A leucine sits among polar and charged neighbors on a helix of organic hydroperoxide resistance protein, the target of this 65-residue minibinder. The site runs along that helix and takes in nearby loops. Structures and outcomes here are all computed, so each verdict on binding is a prediction from a modeled interface, not a measurement.

Target sequence: MTQSGQTLYTGKTHTTGGRDGAARSDDGRLDVRLSSPGSSGSGTNPEQLFAAGWSACFISAIGFAARASKIALPPDLAVDAEVDLANSEGAYFLRARLNVSLPGVDTETARALVDTAHLNCPYSKVTRGNLDVEINLV

Starting binder: SSEEDRKRFEELKKRFYEAIDTDLKEARRIFRQMFEIAERTGDEEFMEQAQKLSLILLAKFKERQ

Predicted structure:
Amino acid sequence: MTQSGQTLYTGKTHTTGGRDGAARSDDGRLDVRLSSPGSSGSGTNPEQLFAAGWSACFISAIGFAARASKIALPPDLAVDAEVDLANSEGAYFLRARLNVSLPGVDTETARALVDTAHLNCPYSKVTRGNLDVEINLV
Amino acid sequence: SSEEDRKRFEELKKRFYEAIDTDLKEARRIFRQMFEIAERTGDEEFMEQAQKLSLILLAKFKERQ
Repeated sequence: MTQSGQTLYTGKTHTTGGRDGAARSDDGRLDVRLSSPGSSGSGTNPEQLFAAGWSACFISAIGFAARASKIALPPDLAVDAEVDLANSEGAYFLRARLNVSLPGVDTETARALVDTAHLNCPYSKVTRGNLDVEINLV
Repeated sequence: SSEEDRKRFEELKKRFYEAIDTDLKEARRIFRQMFEIAERTGDEEFMEQAQKLSLILLAKFKERQ
């Protein structure tokens, strides 16, 4: 589905080599090597990049939910994301787990915050229906 | 079916509003069922409504504290 709303930001990258290569943004803010998981290379990979991007988006979405409800967030709020590259009958696909730490926030409030974030986060929206994801409180 | 999901979602929404001021535990339980429908279907209207209800629920949790 294509949405035509106002564009607020466009991230631009140039990527070569695939899982043995490099990715760079046009403004130099992203400049990484790419290596296959389990290879001898020291580069990152699409799964780690996806995990980091979703985690950053998700933390921002928690922030929005908390501000809208005047709930204070701990300064050490964190997301430890796990993204699987999986294969079934020759088809590759992804699975994910977002392990969210909200120290000092009671469990009921924390669950409501992460549920709200999952409804609003653009990464959550784009993956919905296409990826098994768990949002855990740790 | 999407018609069955819509009917169930609207029923749950009415029950949420009936519970939110008197039985916060029940309101949370109802919200979780609505969240599951929104997550499973990806329906944008369900997601928008669920988000609005989640903010109401959060406000009630804040008041309790």

Each candidate makes one substitution in the parent, meaning the best binder so far.

## Met47 to aspartate

Met47, on binder helix 3, rests against the target's Arg128. Does aspartate in its place weaken or strengthen the grip?

It weakens the predicted grip. No reliable bound arrangement emerges, so contacts cannot explain why an acid fails to profit from the nearby arginine.

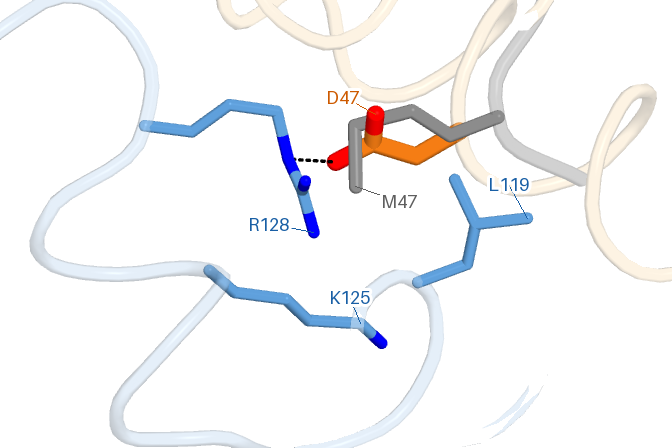
Aspartate in place of Met47, with the old side chain gray, the new one orange, and target residues Leu119, Lys125 and Arg128 blue. In every panel, a dashed line is a polar contact in that particular model; the text goes by what most predictions agree on, which may be fewer bonds.

## Arg28 to tyrosine

Arg28, on binder helix 2, forms a salt bridge with the target's Glu108. How would tyrosine in its place change engagement?

It greatly strengthens modeled engagement, and this candidate becomes the parent. The ring lies against target Glu108 and Arg111, while binder Phe35 and Met47 gain contacts with target His118 and Leu119, respectively. Removing a positive charge near Arg111 may outweigh losing the bridge.

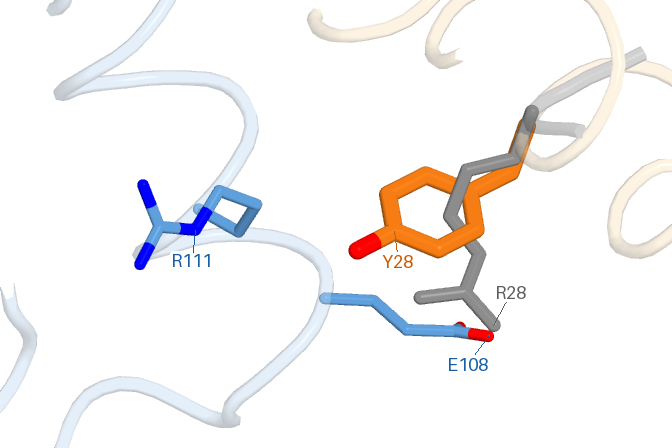
Tyrosine in place of Arg28, beside target Glu108 and Arg111.

## Leu58 to valine

Leu58, on binder helix 3, nestles against the target's Ile71, Ala112 and Leu113. Is valine here an upgrade or a downgrade?

A predicted downgrade. Valine keeps Ala112 and Leu113 but loses Ile71, suggesting that this hydrophobic patch needs leucine's reach.

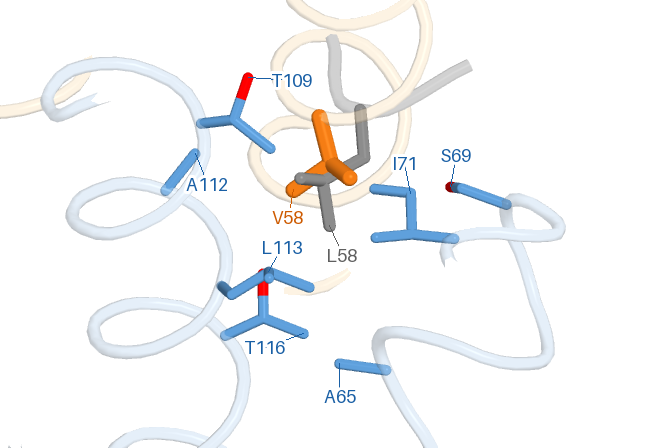
Valine in place of Leu58, with target residues including Ile71, Ala112 and Leu113.

## Ala59 to glutamine

Ala59, on binder helix 3, only grazes the target's Ser69. Does glutamine in its place loosen or tighten the grip?

Neither: the computed grip is essentially unchanged, and the parent stays. Glutamine also just brushes Ser69, so its extra length apparently finds little use.

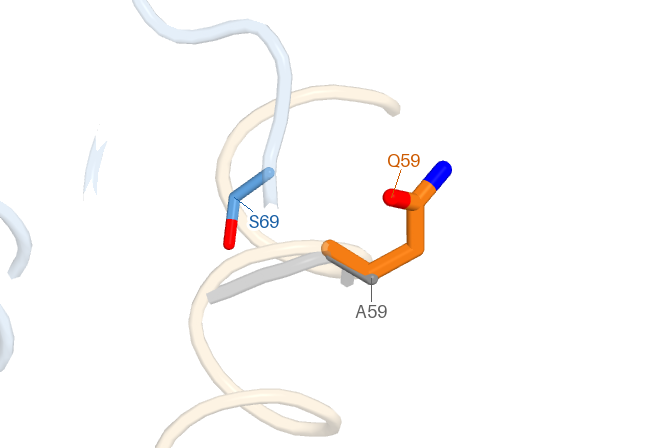
Glutamine in place of Ala59, near target Ser69.

## Gly42 to tryptophan

Gly42, in a binder loop, scarcely reaches the target's Arg128. How would tryptophan here change engagement?

It sharply weakens predicted engagement. The ring meets target Arg128 and Gly129, but binder Phe35 and Ser54 lose their packing against target His118 and Thr116. The loop may need glycine's backbone freedom to seat the helices.

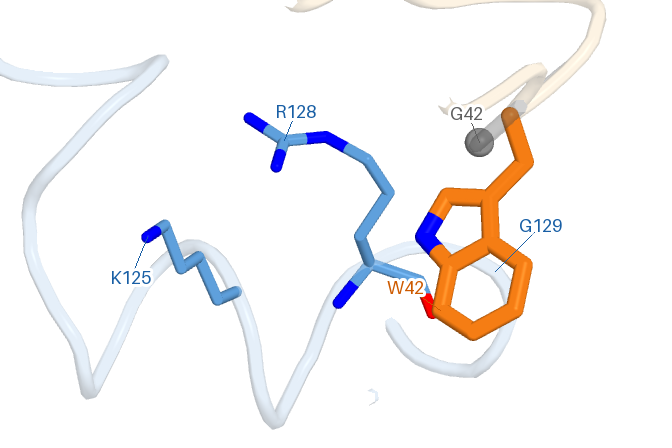
Tryptophan in place of Gly42, with target Lys125, Arg128 and Gly129.

## Lys62 to proline

Lys62, on binder helix 3, leans on the target's Lys70 and hydrogen-bonds to its backbone. Is the proline variant an upgrade or a downgrade?

A large predicted downgrade, with no trustworthy placement of the binder. Proline lacks the backbone hydrogen that a helix uses for bonding, so it probably distorts this segment.

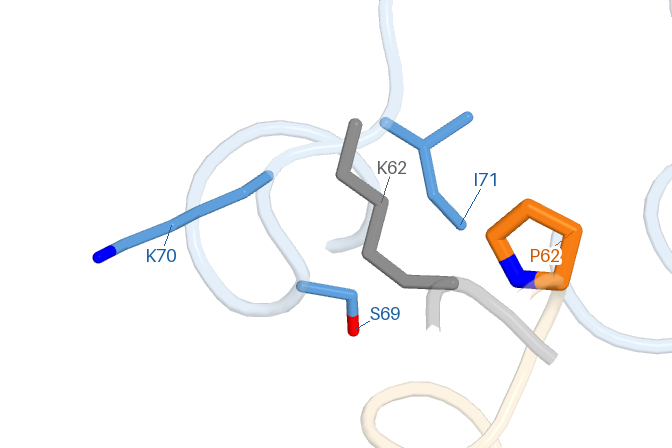
Proline in place of Lys62, with target Ser69, Lys70 and Ile71.

## Phe61 to arginine

Phe61, on binder helix 3, covers the target's Glu108, Thr109 and Ala112. Does arginine in its place weaken or strengthen the grip?

It greatly weakens the modeled grip. Arginine forms salt bridges with target Asp106 and Glu108 and a hydrogen bond with Thr109, but leaves Ala112, and binder Lys62 lets go of target Lys70. The new charge pairs seem a poor trade for the ring's broad packing.

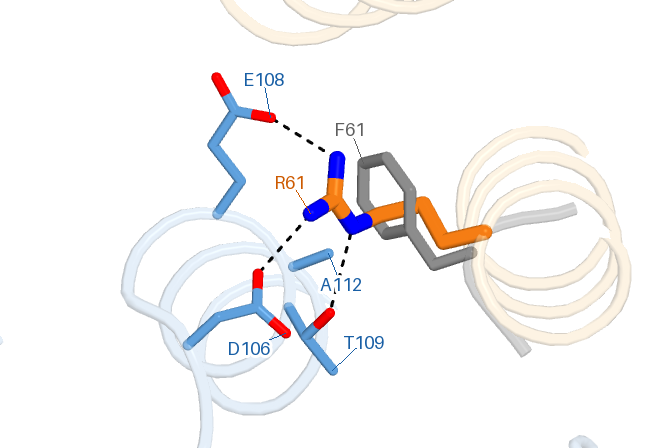
Arginine in place of Phe61, with target Asp106, Glu108, Thr109 and Ala112.

## Tyr28 to glutamine

The parent's Tyr28 lies against the target's Glu108 and Arg111. How would glutamine in its place change engagement?

It strengthens predicted engagement and is carried forward. Glutamine still touches Glu108 and adds a hydrogen bond to its backbone, while binder Arg32, Gln51 and Leu58 gain contacts along the target helix. Like tyrosine it is neutral near Arg111, and the added bond may explain its advantage.

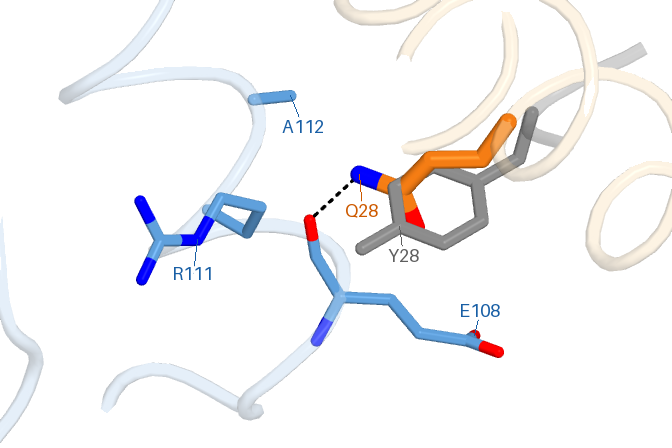
Glutamine in place of Tyr28, with target Glu108, Arg111 and Ala112.

## Phe61 to isoleucine

The binder's Phe61 still spans target Glu108, Thr109 and Ala112. Is isoleucine here an upgrade or a downgrade?

A computed downgrade. Isoleucine reaches only Thr109, and binder Arg64 loses its salt bridge with target Asp106. Being hydrophobic appears insufficient without the ring's breadth.

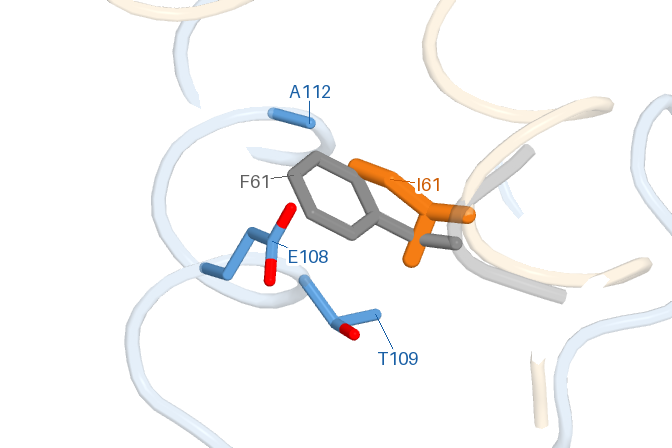
Isoleucine in place of Phe61, with target Glu108, Thr109 and Ala112.

## Ala59 to serine

The binder's Ala59 makes only glancing contact with target Ser69. Does serine in its place weaken or strengthen the grip?

Neither: the predicted grip is about the same, and alanine stays. Contacts are unchanged, as befits a position at the rim of the interface.

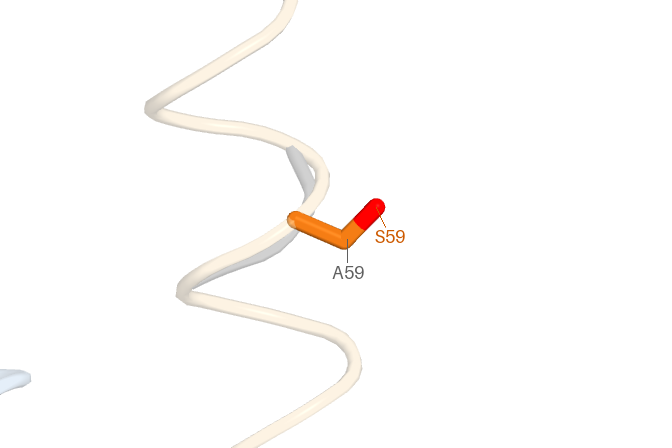
Serine in place of Ala59, with no target residue close enough to draw.

## Arg64 to aspartate

Arg64, at the end of binder helix 3, forms salt bridges with the target's Asp106 and Glu108. How would aspartate here change engagement?

It weakens modeled engagement. Aspartate finds no lasting partner, and binder Phe61 slips off target Thr109. The acidic pair probably repels the new negative charge.

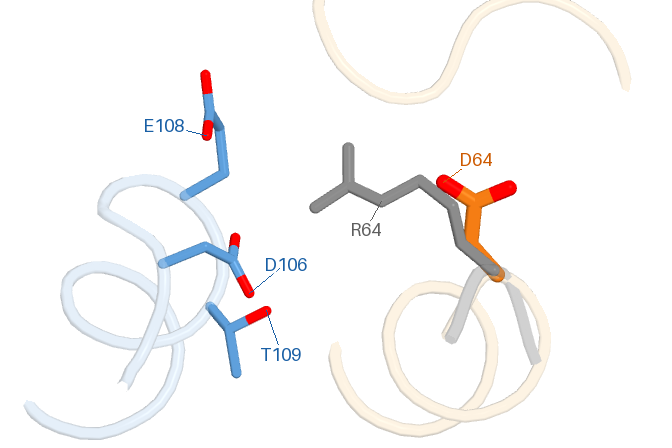
Aspartate in place of Arg64, with target Asp106, Glu108 and Thr109.

## Arg29 to aspartate

Arg29, on binder helix 2, makes no persistent contact with the target. Is aspartate in its place an upgrade or a downgrade?

Neither; it is predicted to be a sideways move, and the parent stays. Binder Met47 loses touch with target Leu119, but aspartate stays clear of the target, which likely explains why the charge reversal is tolerated.

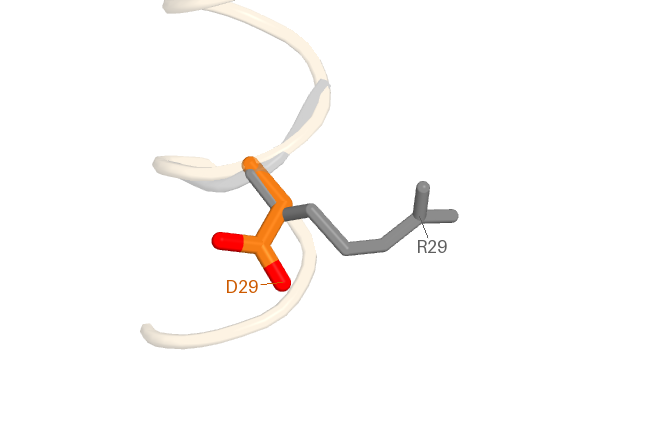
Aspartate in place of Arg29, with no target residue near enough to show.

## Phe35 to glutamine

Phe35, on binder helix 2, presses against the target's Asp115, His118 and Leu119. Does glutamine in its place loosen or tighten the grip?

It loosens the computed grip. Glutamine keeps Asp115 and Leu119 and hydrogen-bonds to the Asp115 backbone, but loses His118, while binder Phe31 and Arg32 stop packing against Asp115. A polar amide probably covers this surface less well.

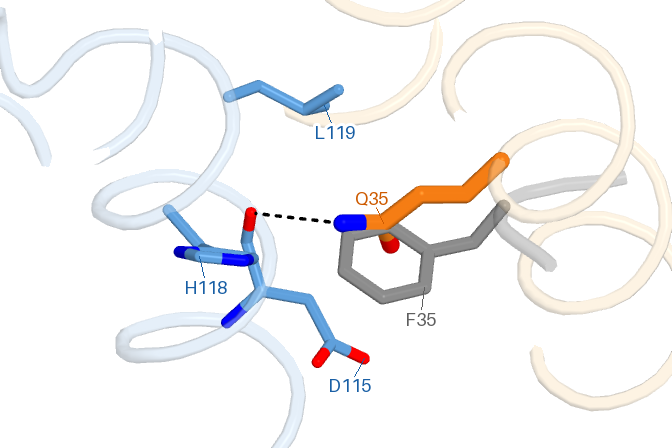
Glutamine in place of Phe35, with target Asp115, His118 and Leu119.

## Phe35 to methionine

How would methionine in place of Phe35, the same binder ring over target Asp115, His118 and Leu119, change engagement?

It leaves predicted engagement about the same, so phenylalanine stays. Methionine keeps those partners, suggesting that nonpolar bulk matters more here than aromaticity.

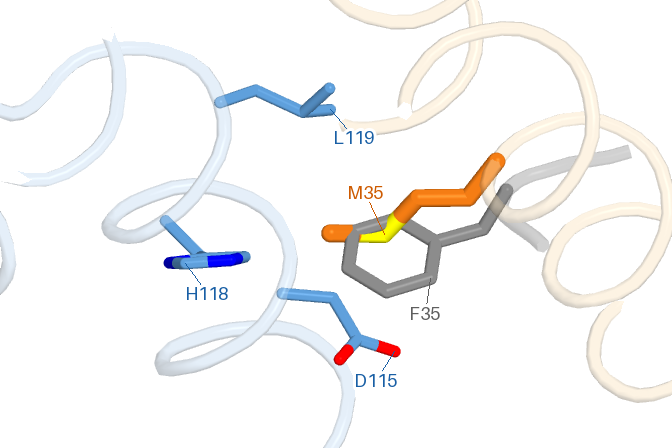
Methionine in place of Phe35, with target Asp115, His118 and Leu119.

## Gln51 to leucine

Gln51, on binder helix 3, touches the target's Leu119 and Asn120, hydrogen-bonding to Asn120 and the Leu119 backbone. Is leucine here an upgrade or a downgrade?

A predicted upgrade, and it becomes the parent. Leucine touches the same residues without the hydrogen bonds. Binder Lys25 gains target Glu108, while Met47 leaves Leu119. A nonpolar partner may suit Leu119 better, and it costs less to pull out of water than an amide.

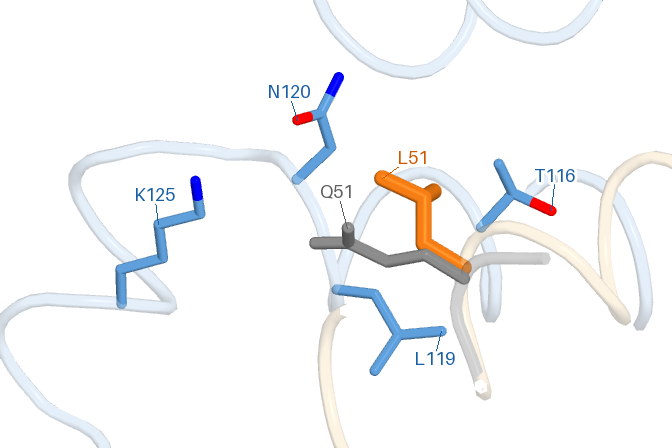
Leucine in place of Gln51, with target Thr116, Leu119, Asn120 and Lys125.

## Ser54 to histidine

Ser54, on binder helix 3, sits against the target's Thr116 and hydrogen-bonds to it. Does histidine in its place weaken or strengthen the grip?

It severely weakens the predicted grip. The binder's placement becomes uncertain, so there are no contacts to interpret, but a ring may simply not fit where serine does.

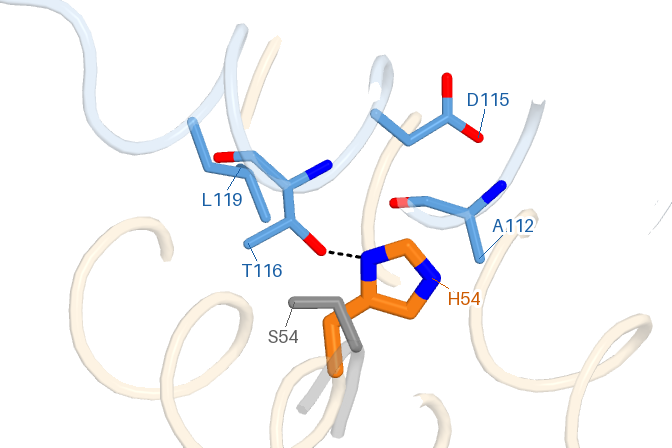
Histidine in place of Ser54, with target Ala112, Asp115, Thr116 and Leu119.

## What does this target want?

The best design carries glutamine in place of Arg28 and leucine in place of Gln51. It is predicted to bind far better than the starting binder, and its interface is modeled with confidence.

Final binder: SSEEDRKRFEELKKRFYEAIDTDLKEAQRIFRQMFEIAERTGDEEFMEQALKLSLILLAKFKERQ

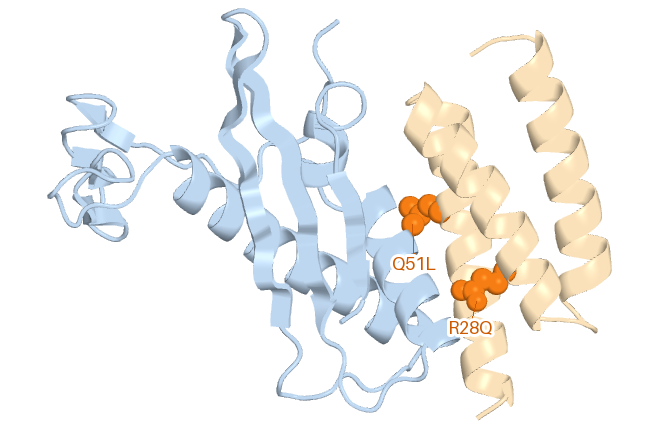
The whole final complex, with the target pale blue, the binder pale orange, and the substituted Gln28 and Leu51 as orange spheres.

The predictions favor nonpolar cover along the target helix. Around target Leu119, that means leucine at binder position 51 and phenylalanine or methionine at 35. Around target Ala112, it means leucine's reach at 58 and phenylalanine's broad ring at 61. Between them, the binder's small Ser54 suits target Thr116.

Among polar positions, they favor neutral glutamine at 28 and arginine at 64, facing target Asp106 and Glu108. The binder's Arg32 and Glu39 also form salt bridges with target Asp115 and Arg128, though no candidate tests them. Binder positions 29 and 59 tolerate the substitutions tried, without gain.

The predictions argue against aspartate at 47 or 64, bulky rings at 42 or 54, proline at 62, and trading the packing at 35 or 61 for new polar bonds.